Side chains at the interface of a minibinder and a LytR/AlgR response regulator

The surface covered by this 90-residue minibinder consists of an exposed strand and the residues and loops around it. It belongs to a response regulator of the LytR/AlgR family from Tropicibacter naphthalenivorans.

Target sequence: MALSVEDHYVRITTTKGQELILMRLSDAVREVGDTPGAQVHRSHWVSYSQVTAARREGDRAILTLSDGQELPVSRANVAKIKEAGLLPR

Starting binder: EIRVYADPERNLWYIEVGGQLLRVRARFRGGRLVATARPVPTPNPPRITDVRIESIVLVDPANDIYRIHVRFRFRGRTVSVFLFAYRPPQ

A model of the two together, with the target as the first chain:
Amino acid sequence: MALSVEDHYVRITTTKGQELILMRLSDAVREVGDTPGAQVHRSHWVSYSQVTAARREGDRAILTLSDGQELPVSRANVAKIKEAGLLPR
Amino acid sequence: EIRVYADPERNLWYIEVGGQLLRVRARFRGGRLVATARPVPTPNPPRITDVRIESIVLVDPANDIYRIHVRFRFRGRTVSVFLFAYRPPQ
């Protein structure tokens, strides 16, 4: 599952597809609170199970999701991704 | 620039680098996850060399998620891409 802010909606991406829900991102993250994942950007939360690939780009990283979408991981969030096992130490 | 195209239901990936593709597949054989990575044939001379699967690590035991470290050389650089397989054997 991945959550992204788009206009007035939160886009929910799963392995089965996408949905748009009229909801704040903070409320959507609360609803998935027991799902392992992280907010990797101010506009993006991703469950770790949605990540199909990862790579480094300088101080930052790029995650590829199950739908082919690529999400940036800011420098401040790379440590979380390493601790989750998405990148090696 | 690098881009990854994934089909997670088939544990199949294409890594695009410099206009060339590297095909990666994973499946279970004898209870172990195995993976292969091979350049897709092209009429131009290949610039992807020394392709190997560096490691396969179970990174999320609760969800059976494995990290596959694909390593290769491209234009004098060593490149690493990490792929995630979560499909149980069928």

At the start, binder F82 and F84 form backbone hydrogen bonds with target A54 and T52, while binder I2 bonds to target R55. All structures here are modelled, and every verdict on binding is a prediction computed from them rather than a measurement. Each mutant is compared with the reference, meaning the best design so far.

1. Problem: Binder F84, on strand 7, lies against target V51, T52, A53, A54 and L86. What does F84E do? Solution: It is predicted to weaken binding greatly, and no reliable bound arrangement emerges. Putting a negative charge where a ring covers largely nonpolar surface is probably costly.

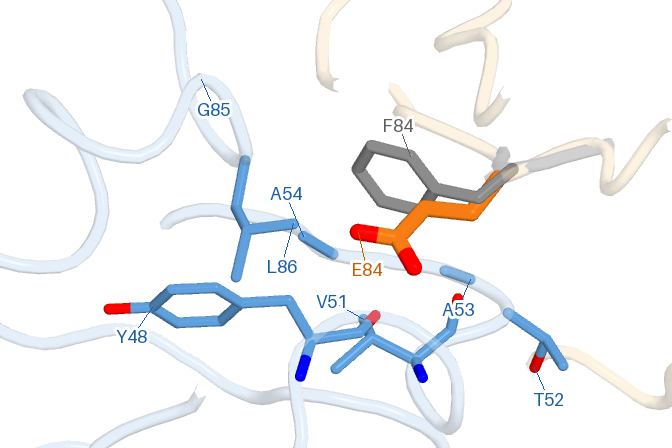
F84E laid onto the earlier design's pose, with the old side chain gray, the new one orange and target residues, including V51, A53 and L86, blue. Each close-up shows one of several predicted models, with close polar atoms joined by dashes; the text counts only contacts that most of the models share.

2. Problem: Binder R67, on strand 6, hydrogen-bonds to the backbone of target G85 and rests on P88. How does R67Q fare? Solution: Much weaker binding is predicted, with the binder's placement uncertain. Glutamine can donate hydrogen bonds, but may lack the reach and charge that suit this loop.

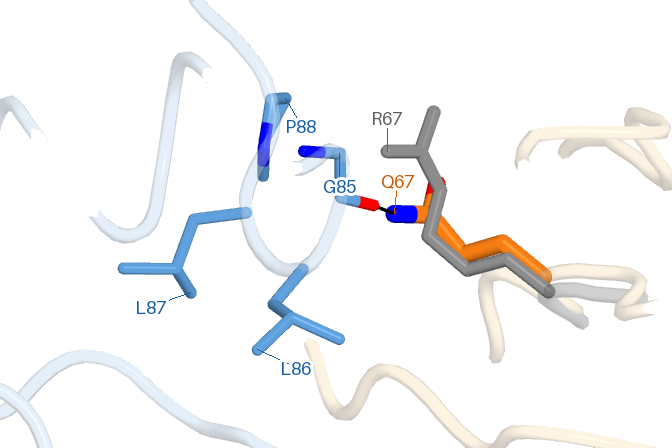
R67Q beside target G85, L86, L87 and P88.

3. Problem: Binder V59, on strand 5, only grazes target G85. What follows from V59Q? Solution: The replacement is predicted to weaken binding. The complex cannot be modelled with confidence, and so faint an original contact does little to explain the loss.

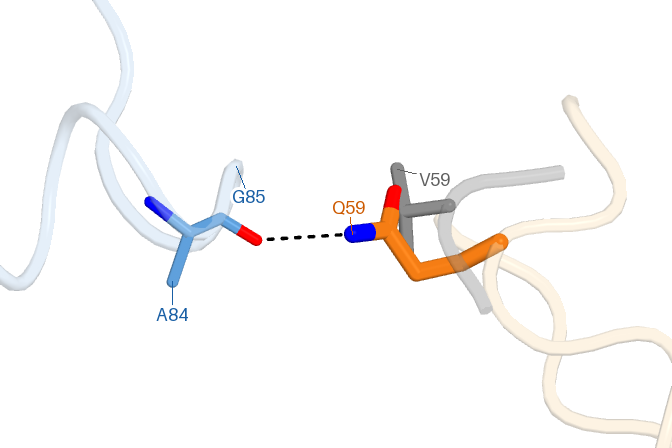
V59Q near target A84 and G85.

4. Problem: Binder V4, on strand 1, sits against target A53. What is the effect of V4T? Solution: Predicted binding is essentially unchanged, so the reference keeps valine. Threonine still meets A53, presumably because its branched shape resembles valine's, although binder P8 loses contact with target T52.

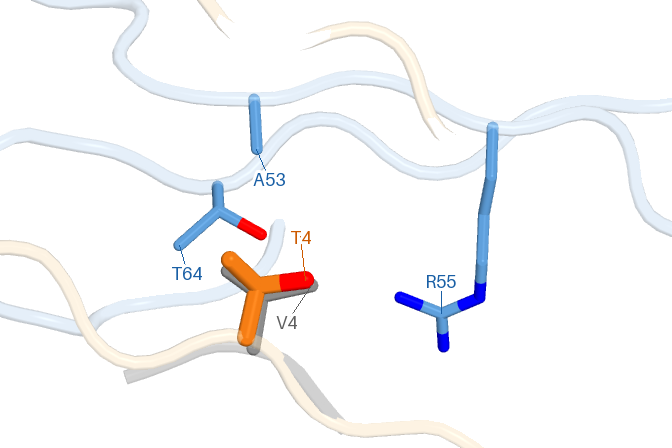
V4T with target A53, R55 and T64.

5. Problem: Binder I65, on strand 6, has no consistent contact with the target. What happens with I65Q? Solution: It is predicted to strengthen binding, and this mutant becomes the reference. Glutamine brushes target Y48, V51 and L86, while binder P8 leaves target T52. The longer side chain may help by reaching toward this patch, though its contacts are light.

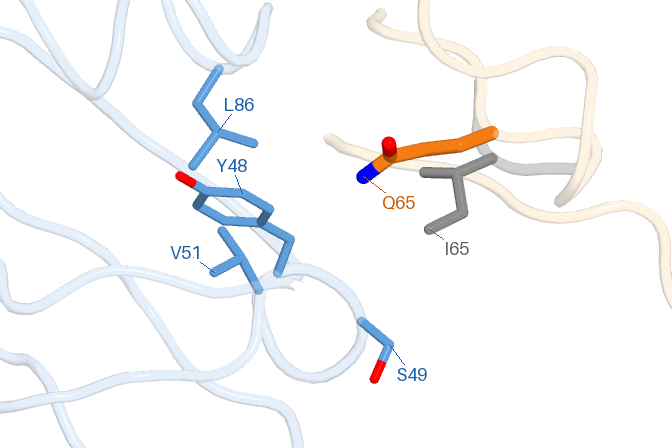
I65Q with target Y48, S49, V51 and L86.

6. Problem: Binder R67 still engages target G85 and P88. What does a large ring do there, in R67W? Solution: Binding is predicted to weaken sharply, and the model finds no dependable docking. Tryptophan's rigid bulk probably cannot present a hydrogen bond donor to the loop as arginine does.

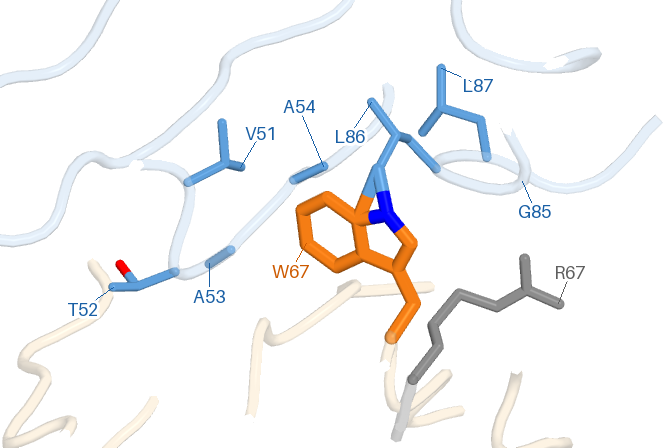
R67W with target V51 to A54 and G85 to L87.

7. Problem: Binder N63 lies in a loop, without a lasting target contact. How does N63F compare? Solution: Stronger binding is predicted, and N63F joins I65Q in the reference. The ring rests on target S49, and binder V59 settles against target G85, although binder V4 loses target T64. Covering extra surface at the rim is the likely benefit.

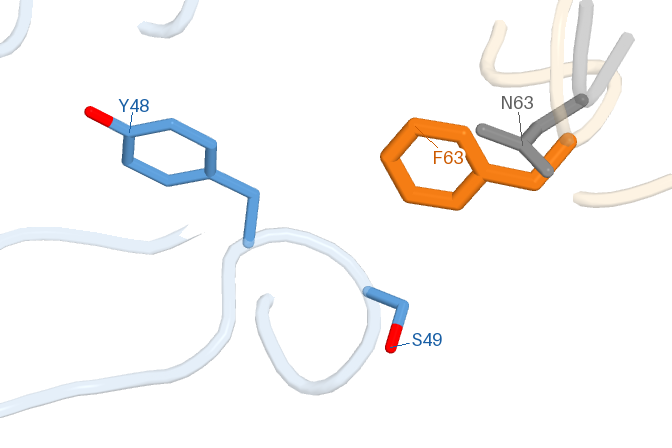
N63F near target Y48 and S49.

8. Problem: Binder W13, on strand 2, hydrogen-bonds to the backbone of target T52. What comes of W13F? Solution: This replacement is predicted to weaken binding substantially. Phenylalanine only skims T52, and binder P8, F63 and L83 lose their respective contacts with target S66, S49 and A53. Tryptophan's ring NH, which phenylalanine lacks, probably helps hold the binder in place.

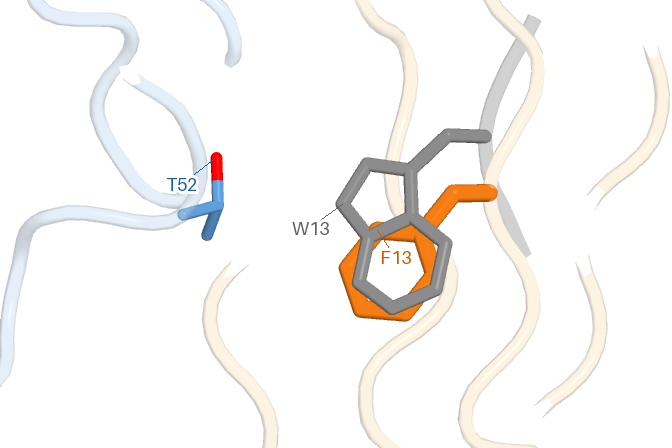
W13F beside target T52.

9. Problem: R67K keeps the positive charge of the binder arginine that meets target G85 and P88. What is the result? Solution: The prediction is far weaker binding, with no trustworthy bound structure. Charge alone seems insufficient. Taken together, the glutamine, tryptophan and lysine mutants suggest that the loop needs arginine's length and its flat group of hydrogen bond donors.

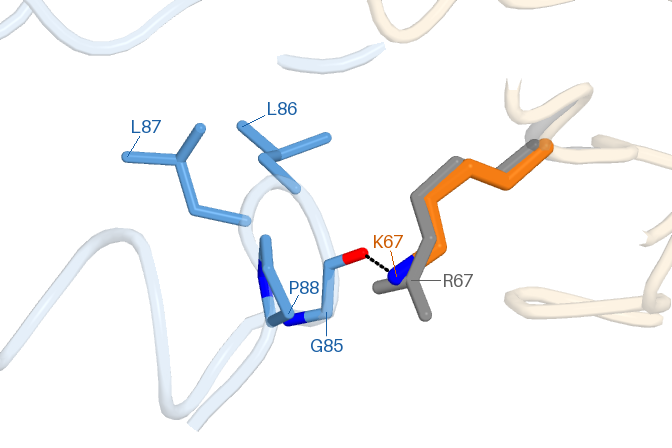
R67K beside target G85, L86, L87 and P88.

10. Problem: Binder F82, on strand 7, pairs its backbone with target A54 and lies against A54, L87 and P88. What does F82L change? Solution: It is predicted to weaken binding severely, leaving the binder's position unresolved. Leucine is also hydrophobic, but is probably too small to span the space between the target's strand and loop.

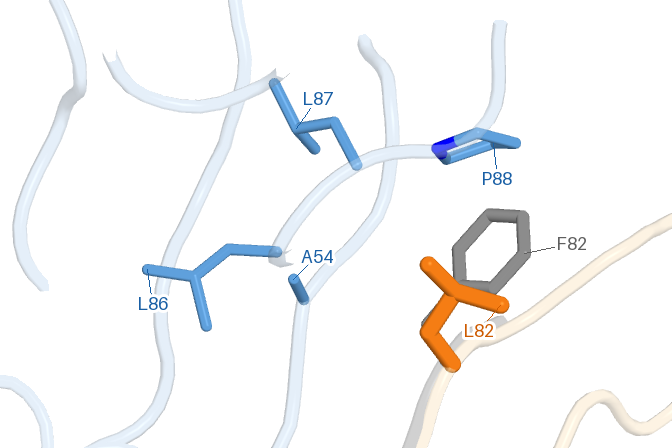
F82L with target A54, L86, L87 and P88.

11. Problem: Binder V4 touches the small side chain of target A53. How does V4Y turn out? Solution: Predicted binding weakens greatly, and no convincing complex forms in the model. Since threonine is tolerated here, the trouble is more likely tyrosine's bulk than its hydroxyl group.

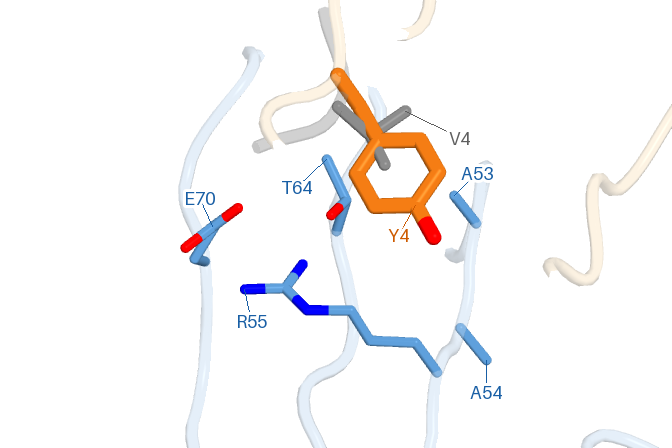
V4Y with target A53, R55, T64 and E70.

12. Problem: Binder Q65 now makes only glancing contact with target Y48 and L86. What does Q65F bring? Solution: It is predicted to strengthen binding, so F65 takes the place of Q65 in the reference. The ring nestles against target Y48, V51 and L86, apparently filling a hydrophobic patch that glutamine only approaches. Binder D60 gains packing and a hydrogen bond with target Y48, and binder Y86 reaches target P36. Meanwhile, binder P8, F63 and L83 give up contacts with target S66, S49 and A53.

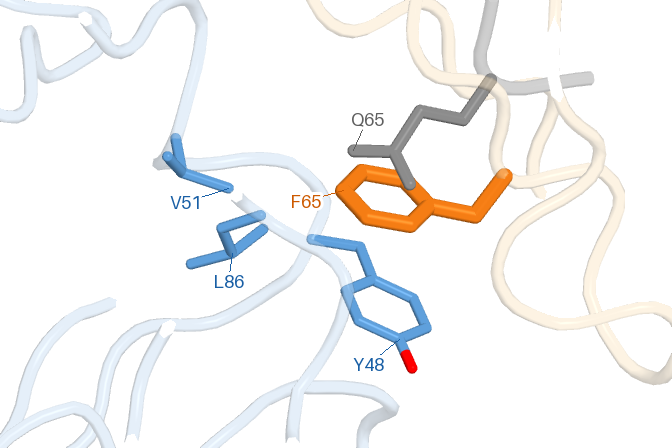
Q65F with target Y48, V51 and L86.

13. Problem: Binder F82 bridges target A54, L87 and P88. What happens when F82V introduces a residue that suits strands? Solution: Binding is expected to weaken markedly. Valine retains the backbone bond and touches A54 and P88, but misses L87. Binder R67 and H69 pick up contacts with target L87 and P88, while binder Y86 loses target P36. As with leucine, a smaller side chain seems unable to stand in for the ring.

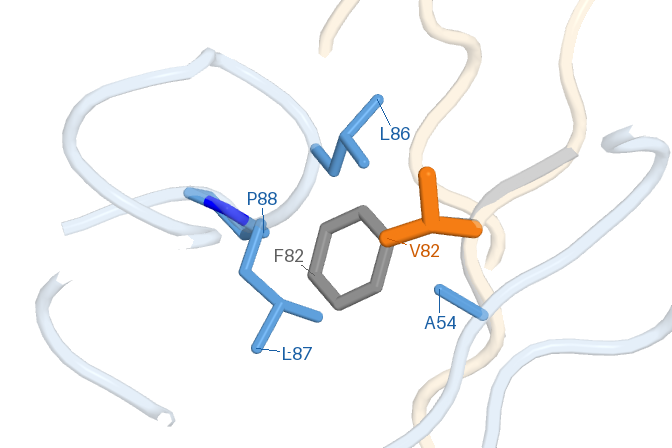
F82V with target A54, L86, L87 and P88.

14. Problem: Binder F84 covers target V51 through A54, along with L86. Where does F84L lead? Solution: A large weakening is predicted. Leucine keeps the backbone bond to target T52 but no longer reaches A53 or A54, and binder D60 and F63 lose target Y48. Alongside the glutamate mutant, this suggests that the site needs a ring's breadth as well as nonpolar character.

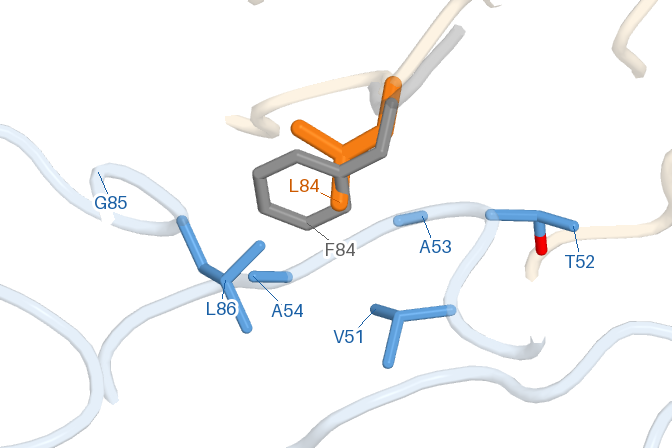
F84L with target V51 to A54, G85 and L86.

15. Problem: Binder F65 lies against target Y48, V51 and L86. What does the added hydroxyl of F65Y do? Solution: It is predicted to weaken binding greatly. Tyrosine hydrogen-bonds to the backbones of target Y48 and V51, and binder Y86 to that of target S49. However, the ring's packing against V51 disappears, as do the contacts of binder D60 and F63 with target Y48. The new bonds may not repay the cost of burying a polar group and disturbing its neighbours.

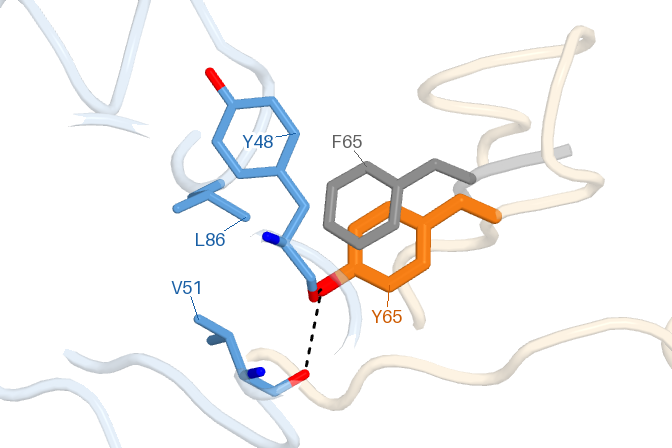
F65Y with target Y48, V51 and L86.

16. Problem: F65A trims the binder ring that meets target Y48, V51 and L86 to a methyl group. How does this mutant compare? Solution: Weaker binding is predicted. Alanine makes no persistent target contact, binder D60 loses target Y48, and binder Y86 loses target P36. Leaving the patch empty probably outweighs the contacts gained by binder P8, W13 and L83, though it costs less than placing tyrosine there.

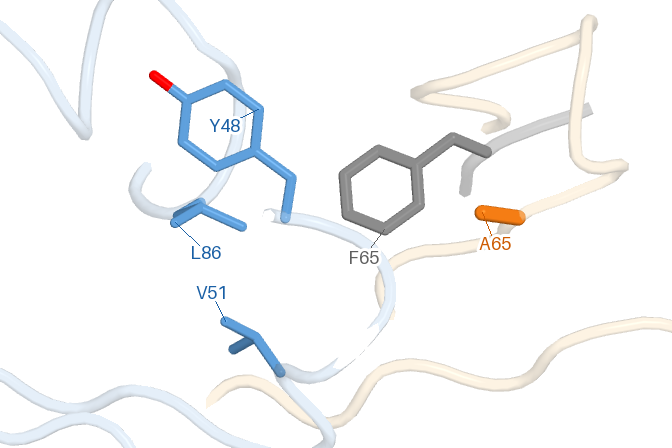
F65A with target Y48, V51 and L86.

The best design overall is N63F/I65F, with position 65 reached by way of glutamine. It is predicted to bind far more strongly than the starting binder, and its interface is modelled with confidence.

Final binder: EIRVYADPERNLWYIEVGGQLLRVRARFRGGRLVATARPVPTPNPPRITDVRIESIVLVDPAFDFYRIHVRFRFRGRTVSVFLFAYRPPQ

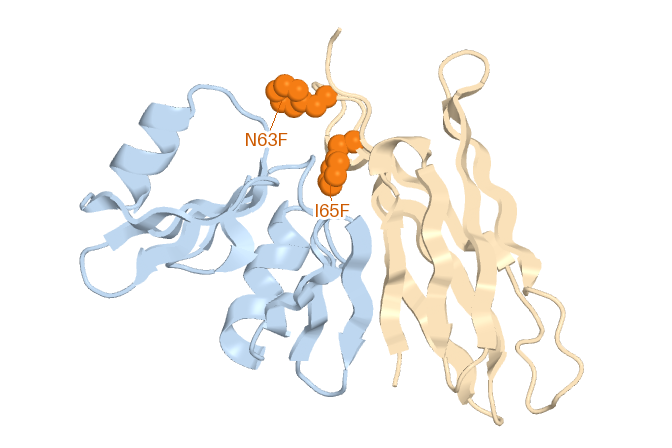
The whole final complex, with the target pale blue, the binder pale orange and the side chains that differ from the start shown as orange spheres.

For this target, the predictions favor a binder strand that pairs with the backbone of target T52 and A54 and carries phenylalanine at binder positions 82 and 84. Around that core, they favor two particular hydrogen bond donors: binder R67 for the backbone of target G85 and L87, and binder W13 for that of target T52. Phenylalanine at binder position 65 suits the patch of target Y48, V51 and L86, supported by binder D60 on target Y48 and binder F63 on target P36 and Y48. Binder position 4 calls for a small branched side chain, valine or threonine, and position 59 does better with valine than glutamine.

The same predictions argue against shrinking the core rings, placing a negative charge at binder position 84, crowding position 4 or adding a hydroxyl to the ring at 65. They also warn against trusting resemblance: lysine for binder R67 and phenylalanine for binder W13 look conservative, yet each is predicted to weaken binding greatly.